# Reading a nanobody interface, edit by edit

The starting design is a 118-residue nanobody that sits against helices and an adjoining loop of its target, an Immunity protein 63 domain-containing protein from Eubacteriales. All structures and outcomes here are computed predictions, untested by experiment.

Target sequence: MLSTEELKKYVYNEIRTNLGDVNYDKLFFKEGTDNSVEGTYIFSKYNEYHILYTEKGRIRSDILTDDKREVLWHAVQVISVEIIMNFAILNREKGKDFRRAFFAKEIEVFSLFGEDFEKRKKEEIEIILKDNPYNDV

Starting nanobody: EVQLVESGGGVVQPGGSLRLSCAASGFTDSNYIMYWYRQAAGIERELIATIYPTGSTFYVDSVKGRFTISRDNSENTMYLQMNSLRAEDTGLYYCARDNPTGDQRLYWGQGTLVTVSS

This is the structural model for those sequences.
């Protein structure tokens, strides 16, 4: 079980290796939350890793895992969203669903972290599209 | 001050080849995602190739197998090798790179013109 600082080092090294220098302003490695700072808080306590998603100064979810790779999954989602969103805005085809560019880029980015991440992301997207097919307008 | 300068554009016949360069200055680190975009007349700018810090590359279908993106980090230069050029490849070609520190998400070059004409 890694300490909070060791977990931060692991996550930062993985992200830097694959995506280079990126914006970490929404990802915090510390216990608890700061009232005025929205973001995702990651820490190690009680022999578990905690991932706290916050919104408007409130905890919206608390994810527990003993697997550092699960921590990495959530960290990549937080860090990559800005990259993927900006890409999708810049590269949206006229008359096509915005999500086409978003999902394609999301799969591409997650594939950098391994085949397990790529497969999991594809499966998530397949579930979304089954319920909410592309709507090209 | 950071700058991206494209070069290597020109006029070629269908089936020909060109190699574009994107020289980066004002950067001390080449550890960023870099891109090639193109823009044909009357069409919005489109992504054609991406290269990640790991050297991993991704292409849109229309250029797969014909274009190769590469980078030389020691020279702070990115390349686009374009083979088997077609008339529809005509356009302005822009290099771009991530900007993680500001509201502007990409640094852009000024573009280099590629004309594929018989």
């Amino acid at each position: 079980m890694l300490s909070t600082e060791e977990l931060k080092k692991y996550v930062y090294n993985e992200i830097r290796t694959n995506l280079g220098d990126v914006n970490y302003d929404k990802l915090f490695f510390k216990e608890g939350t700061d009232n005025s700072v929205e973001g995702t808080y990651i820490f190690s306590k009680y022999n578990e890793y905690h991932i706290l998603y916050t919104e408007k100064g409130r905890i919206r979810s608390d994810i527990l895992t003993d697997d550092k790779r699960e921590v990495l999954w959530h960290a990549v989602q937080v860090i990559s969203v800005e990259i993927i969103m900006n890409f999708a805005i810049l590269n949206r085809e006229k008359g096509k669903d915005f999500r086409r560019a978003f999902f394609a880029k999301e799969i591409e980015v997650f594939s950098l972290f391994g085949e397990d991440f790529e497969k999991r992301k594809k499966e998530e997207i397949e579930i979304i599209l089954k319920d909410n097919p592309y709507n090209d307008v | 001050e950071v700058q991206l300068v494209e070069s290597g554009g020109g006029v070629v016949q269908p089936g020909g080849s060109l190699r574009l360069s994107c020289a980066a200055s004002g950067f001390t680190d080449s550890n960023y995602i870099m891109y090639w975009y193109r823009q044909a007349a009357g069409i919005e700018r489109e992504l054609i190739a991406t290269i990640y810090p790991t050297g991993s590359t991704f292409y849109v279908d229309s250029v797969k197998g014909r274009f190769t993106i590469s980078r030389d980090n020691s020279e702070n230069t990115m390349y686009l090798q374009m083979n088997s050029l077609r008339a529809e490849d005509t356009g302005l070609y822009y290099c771009a790179r991530d900007n993680p520190t500001g509201d502007q998400r990409l640094y852009w070059g000024q573009g280099t013109l590629v004309t594929v004409s018989s």

Numbering runs sequentially along each chain, not by an antibody scheme, and residues belong to the binder unless marked as the target's.

Of the three binding loops, CDR1 meets target G20 and D21, CDR2 spans target T17 to L19 along with K105, E108 and L112, and CDR3 reaches target D21, V22, N86 and L90. Framework residues Y37 and L47 rest on target N91 and F87. Each step edits the incumbent, the best design so far, and is compared with it.

## Across the three binding loops

Y52 lies against target L19, E108 and L112 and hydrogen-bonds to target K105 and E108. Is Y52→R a gain, a loss or a wash? A predicted loss. The variant cannot be placed on the target with confidence. Flexible, charged arginine probably substitutes poorly for a ring lying between leucines.

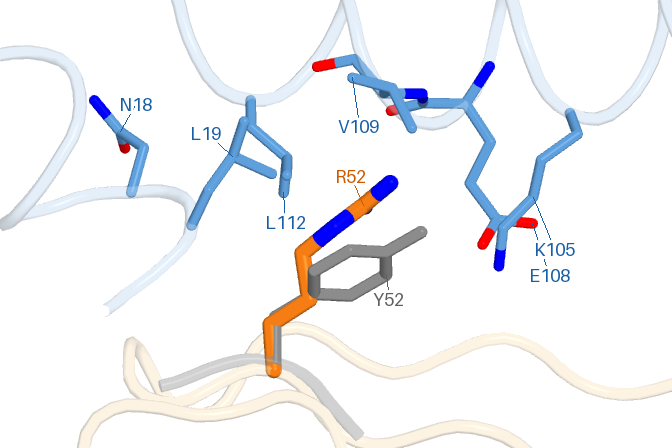
Y52→R laid onto the incumbent's pose, with the old side chain gray, the new one orange and target residues, including L19, K105, E108 and L112, blue. These views use one predicted model apiece and draw its polar contacts as dashes; only those that persist from model to model count as bonds in the text.

T101 has no stable contact with the target. Is T101→K a good or a bad idea for binding? A good one: predicted affinity rises, and the edit is carried forward. The lysine only grazes target V22, so contacts hardly explain the gain.

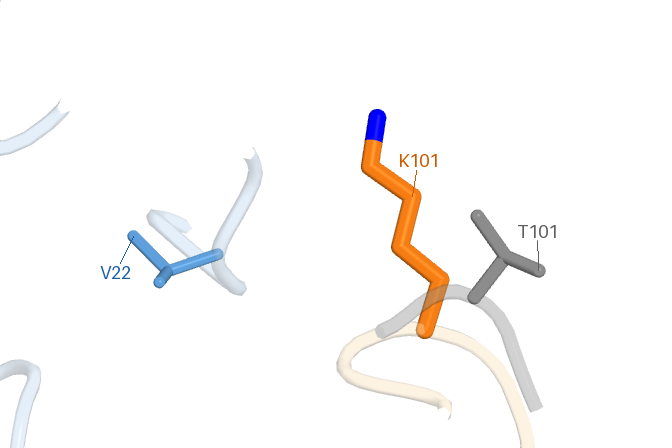
T101→K beside target V22.

N31 shares a backbone hydrogen bond with target D21, and I33 brushes target L19 and I83. Does N31→Q + I33→Y weaken the interaction? Yes, the modelled interaction weakens greatly. No reliable pose emerges. The bulky tyrosine may not fit, but either edit could be responsible.

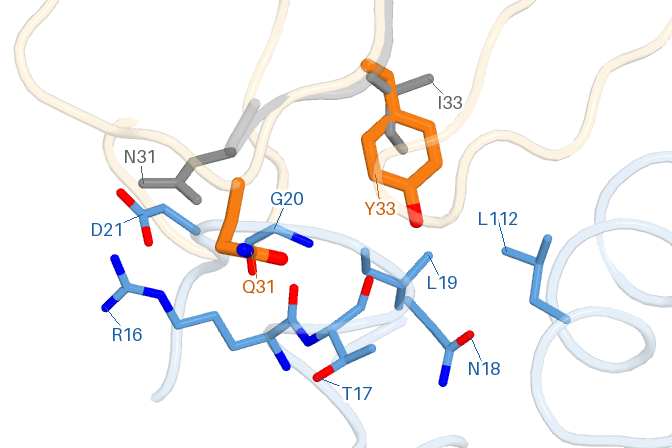
N31→Q + I33→Y laid onto the incumbent's pose near target L19, G20 and D21.

T54 rests on target T17 and N18. Is T54→N likely to reinforce the interaction? Yes, a large gain is predicted, and N54 joins the incumbent. It makes a backbone-to-backbone hydrogen bond with target T17 and both touches and hydrogen-bonds to target N18. Trading a branched side chain for an amide seems to suit this polar helix end.

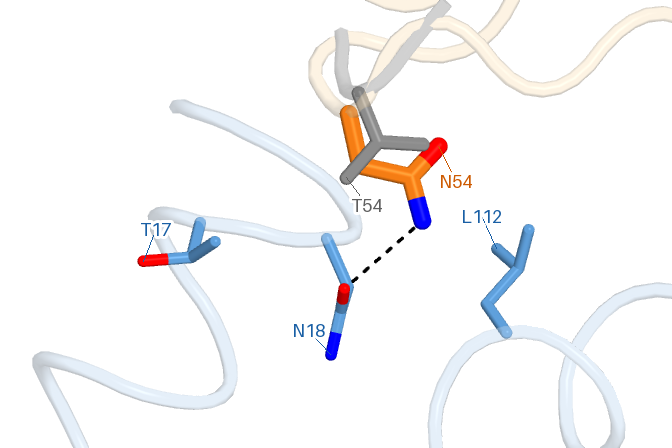
T54→N with target T17, N18 and L112.

## CDR2 and its neighbours

Y52 still bridges target L19, K105, E108 and L112. A quick check on Y52→W: gain, loss or wash? A large predicted loss. Tryptophan keeps the packing and the bond to target E108 and adds target V109, but drops the bond to target K105. N54 also loses its backbone bond, while P53 and P100 lose contact with target N18 and V22, respectively. The larger ring probably shifts the surrounding loops.

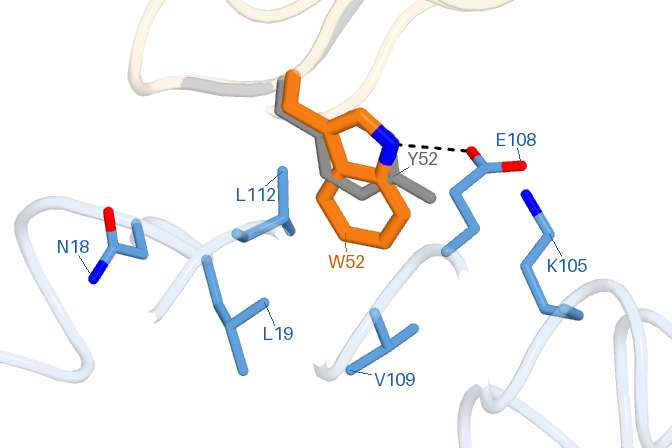
Y52→W among target L19, K105, E108, V109 and L112.

D29 has no lasting contact, while P53 nestles against target N18, L19 and G20. Is D29→N + P53→N a good or a bad idea? A bad one: predicted binding drops sharply. N29 finds no partner, and N53 bonds to the backbone of target R16 and T17 but leaves target N18. Proline's rigidity may be worth more than these bonds, though the edits are not separated.

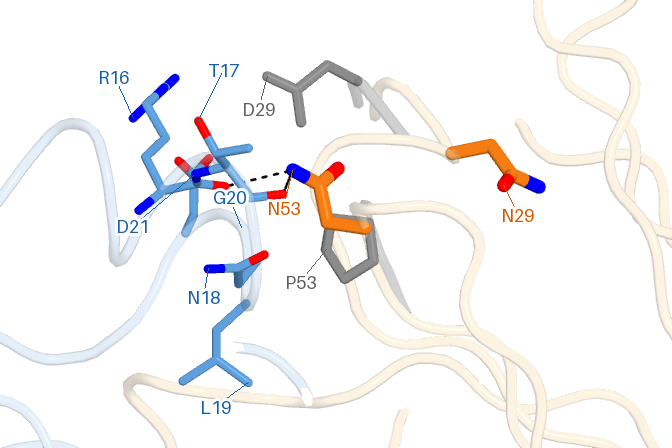
D29→N + P53→N along target R16 to D21.

D29 remains unengaged, and S56 just reaches target L112. Does D29→R + S56→K weaken the interaction? No, it is predicted to tighten, and both edits stay. K56 lies against target L112, while R29 makes no steady contact. Lysine's long carbon chain may help, as may removing a negative charge near target D21.

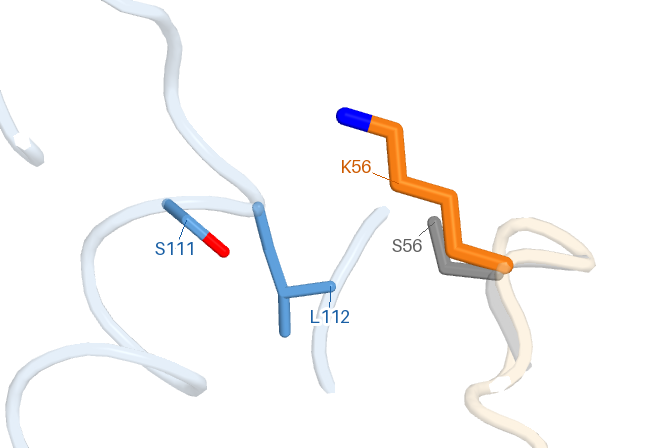
S56→K beside target S111 and L112.

P53 covers target N18 to G20, and P100 sits on target V22. Is P53→L + P100→R likely to reinforce the interaction? No, it is expected to undermine it severely. L53 only skims the target. R100 bonds to the backbone of target L19 and D21 and meets target I83, and K56 bonds to the backbone of target S111. However, N31 and N54 lose their backbone bonds and Y32 leaves target D21, suggesting that the loops sit differently without these prolines.

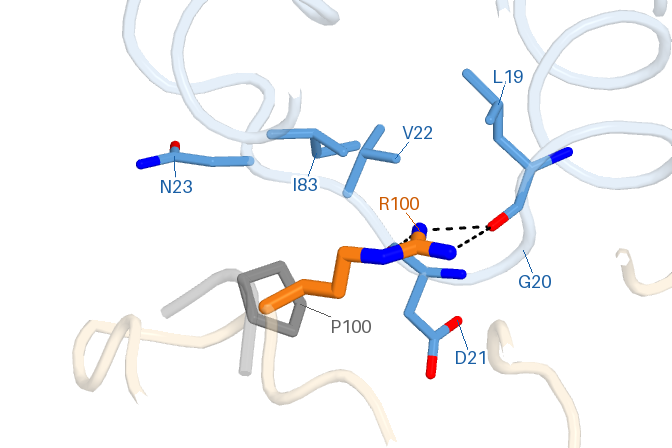
P100→R with target L19, D21, V22 and I83.

N31 pairs with the backbone of target D21, and P100 contacts target V22. Is N31→S + P100→G a gain, a loss or a wash? A computed loss. Serine keeps the backbone bond, but G100 scarcely reaches target D21 to N23, and K101 loses a contact it has with target N23 in the incumbent. Glycine plausibly loosens CDR3.

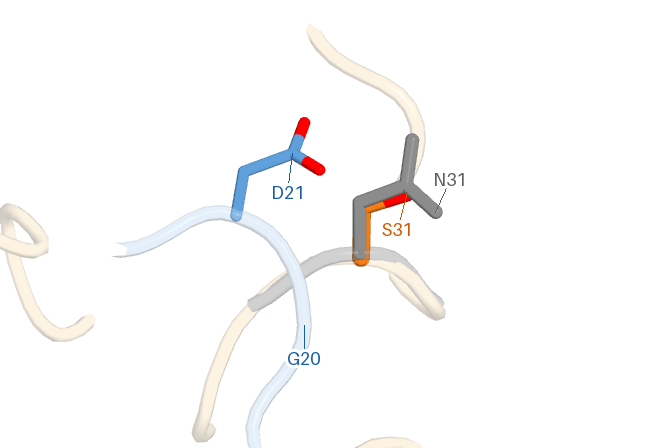
N31→S beside target G20 and D21.

Y52 holds its place among target L19, K105, E108 and L112, while D98 grazes target I83. Is Y52→D + D98→I good or bad for binding? Bad: predicted binding falls steeply, and no dependable pose is found. Aspartate would remove the ring and put a negative charge near target E108, although I98 may contribute too.

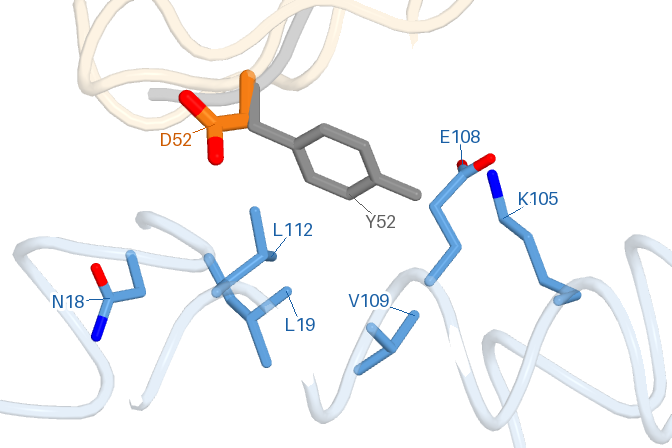
Y52→D laid onto the incumbent's pose near target L19, K105, E108 and L112.

P53 fits against target N18 to G20, and L106 against target L90. Does P53→L + L106→D weaken the interaction? Yes, by a wide predicted margin. Both new residues keep those partners, and Y35 gains a hydrogen bond to target K105. Yet the N31 bond and Y32 packing at target D21 vanish, and Y52 leaves target L19. A reshaped CDR2 and a charge against leucine are both plausible costs.

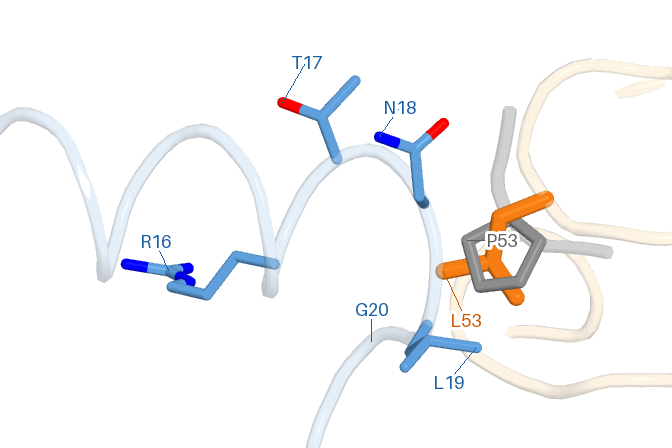
P53→L along target R16 to G20.

## CDR3 and the surrounding contacts

P100 touches target V22, and K101 touches target N23. Is P100→L + K101→R likely to reinforce the interaction? No, the prediction is weaker binding. L100 adds target I83 and Y35 bonds to target K105, but R101 has no steady partner and F58 leaves target L112. The added packing apparently fails to offset the other changes.

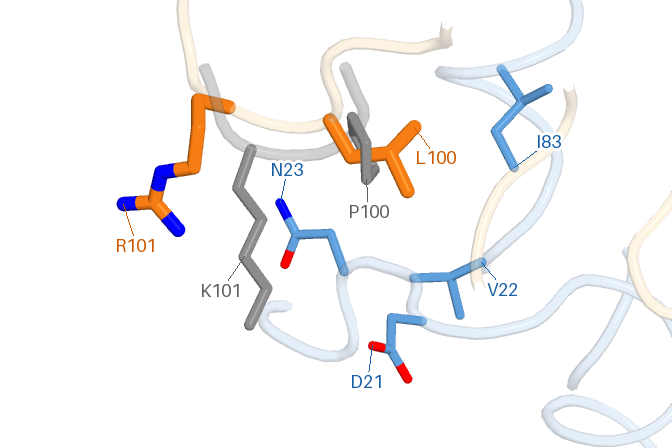
P100→L + K101→R with target V22, N23 and I83.

R105 has no stable contact in the incumbent, and L106 rests on target L90. A quick check on R105→S + L106→Y: gain, loss or wash? A predicted gain, and both edits are kept. S105 stays free, Y106 lies on target L90, and Y35 bonds to target K105. The ring may cover the leucine better, but its effect cannot be separated from removing the arginine.

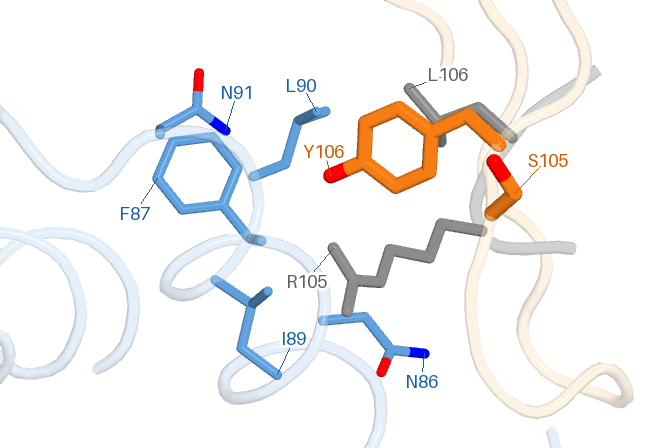
R105→S + L106→Y near target N86, F87 and L90.

D98 lightly touches target I83, and P100 leans on target V22. Is D98→L + P100→L a good or a bad idea? A bad one: computed binding is far weaker. Both leucines contact target I83 and L100 keeps target V22, but Y32 leaves target D21 and Y35 loses its bond. Loop shape may matter more here than extra hydrophobic contact.

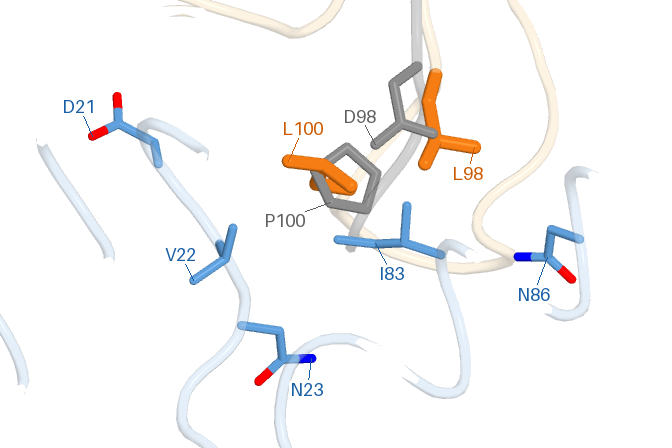
D98→L + P100→L with target D21, V22 and I83.

Y52 supplies a ring between target L19 and L112 and hydrogen bonds to target K105 and E108. Does Y52→G weaken the interaction? Yes, the predicted weakening is large. The variant has no trustworthy pose, presumably because glycine offers neither the packing nor the side-chain bonds.

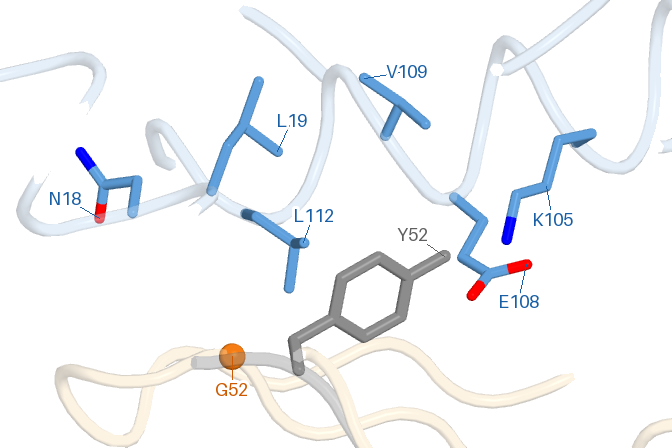
Y52→G laid onto the incumbent's pose near target L19, K105, E108 and L112.

N31 touches target D21 and bonds to its backbone, while Q104 brushes target N86. Is N31→S + Q104→G likely to reinforce the interaction? No, predicted binding is about the same, and the incumbent stays. S31 keeps the backbone bond, which needs no particular side-chain group, and G104 still brushes target N86. This hints that P100→G caused the loss when paired with N31→S.

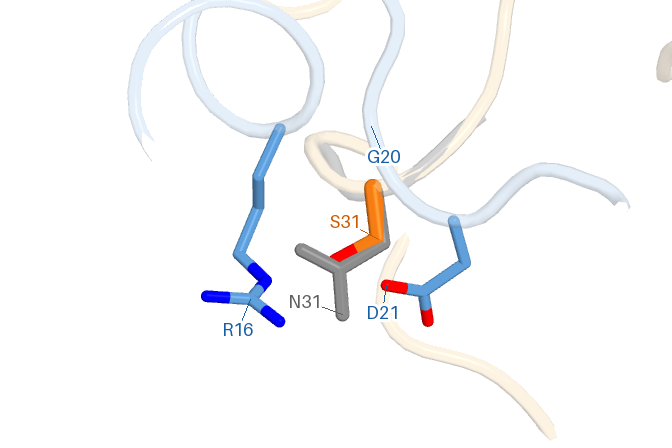
N31→S with target R16, G20 and D21.

## What this target wants from a binder

The best design carries D29→R + T54→N + S56→K + T101→K + R105→S + L106→Y. It is predicted to bind far better than the start, with a confidently modelled interface.

Its sequence: EVQLVESGGGVVQPGGSLRLSCAASGFTRSNYIMYWYRQAAGIERELIATIYPNGKTFYVDSVKGRFTISRDNSENTMYLQMNSLRAEDTGLYYCARDNPKGDQSYYWGQGTLVTVSS

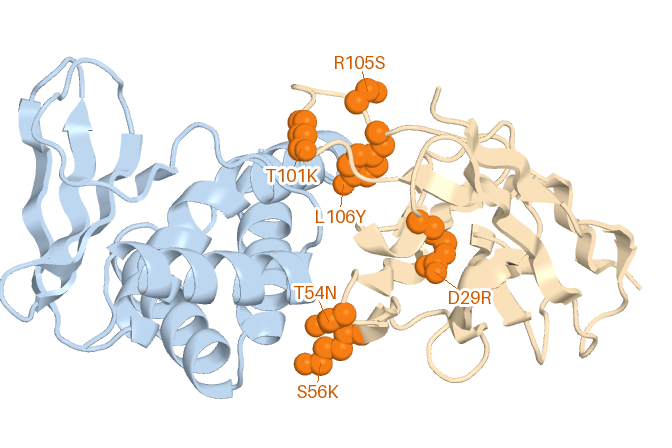
The whole final complex, with the target pale blue, the binder pale orange and side chains that differ from the start as orange spheres.

The predictions favor tyrosine at 52, combining a ring against target L19 and L112 with hydrogen bonds to target K105 and E108. They favor asparagine at 54 beside target T17 and N18, lysine at 101, and a backbone bond from 31 to target D21, which asparagine or serine can supply.

Around this core, the favored design covers hydrophobic patches with rings and carbon chains: K56 and F58 on target L112, Y35 and L47 on target F87, and Y106 and W108 on target L90. Y32 and Y37 add hydrogen bonds to target D21 and N91. Support for K56 and Y106 comes only from paired edits.

The predictions argue against arginine, tryptophan or glycine at 52, and probably against acids at 52 or 106. They also favor keeping the prolines at 53 and 100, since every variant replacing either fares worse, although always alongside another edit. New contacts are a poor trade when existing ones along target T17 to V22 are lost.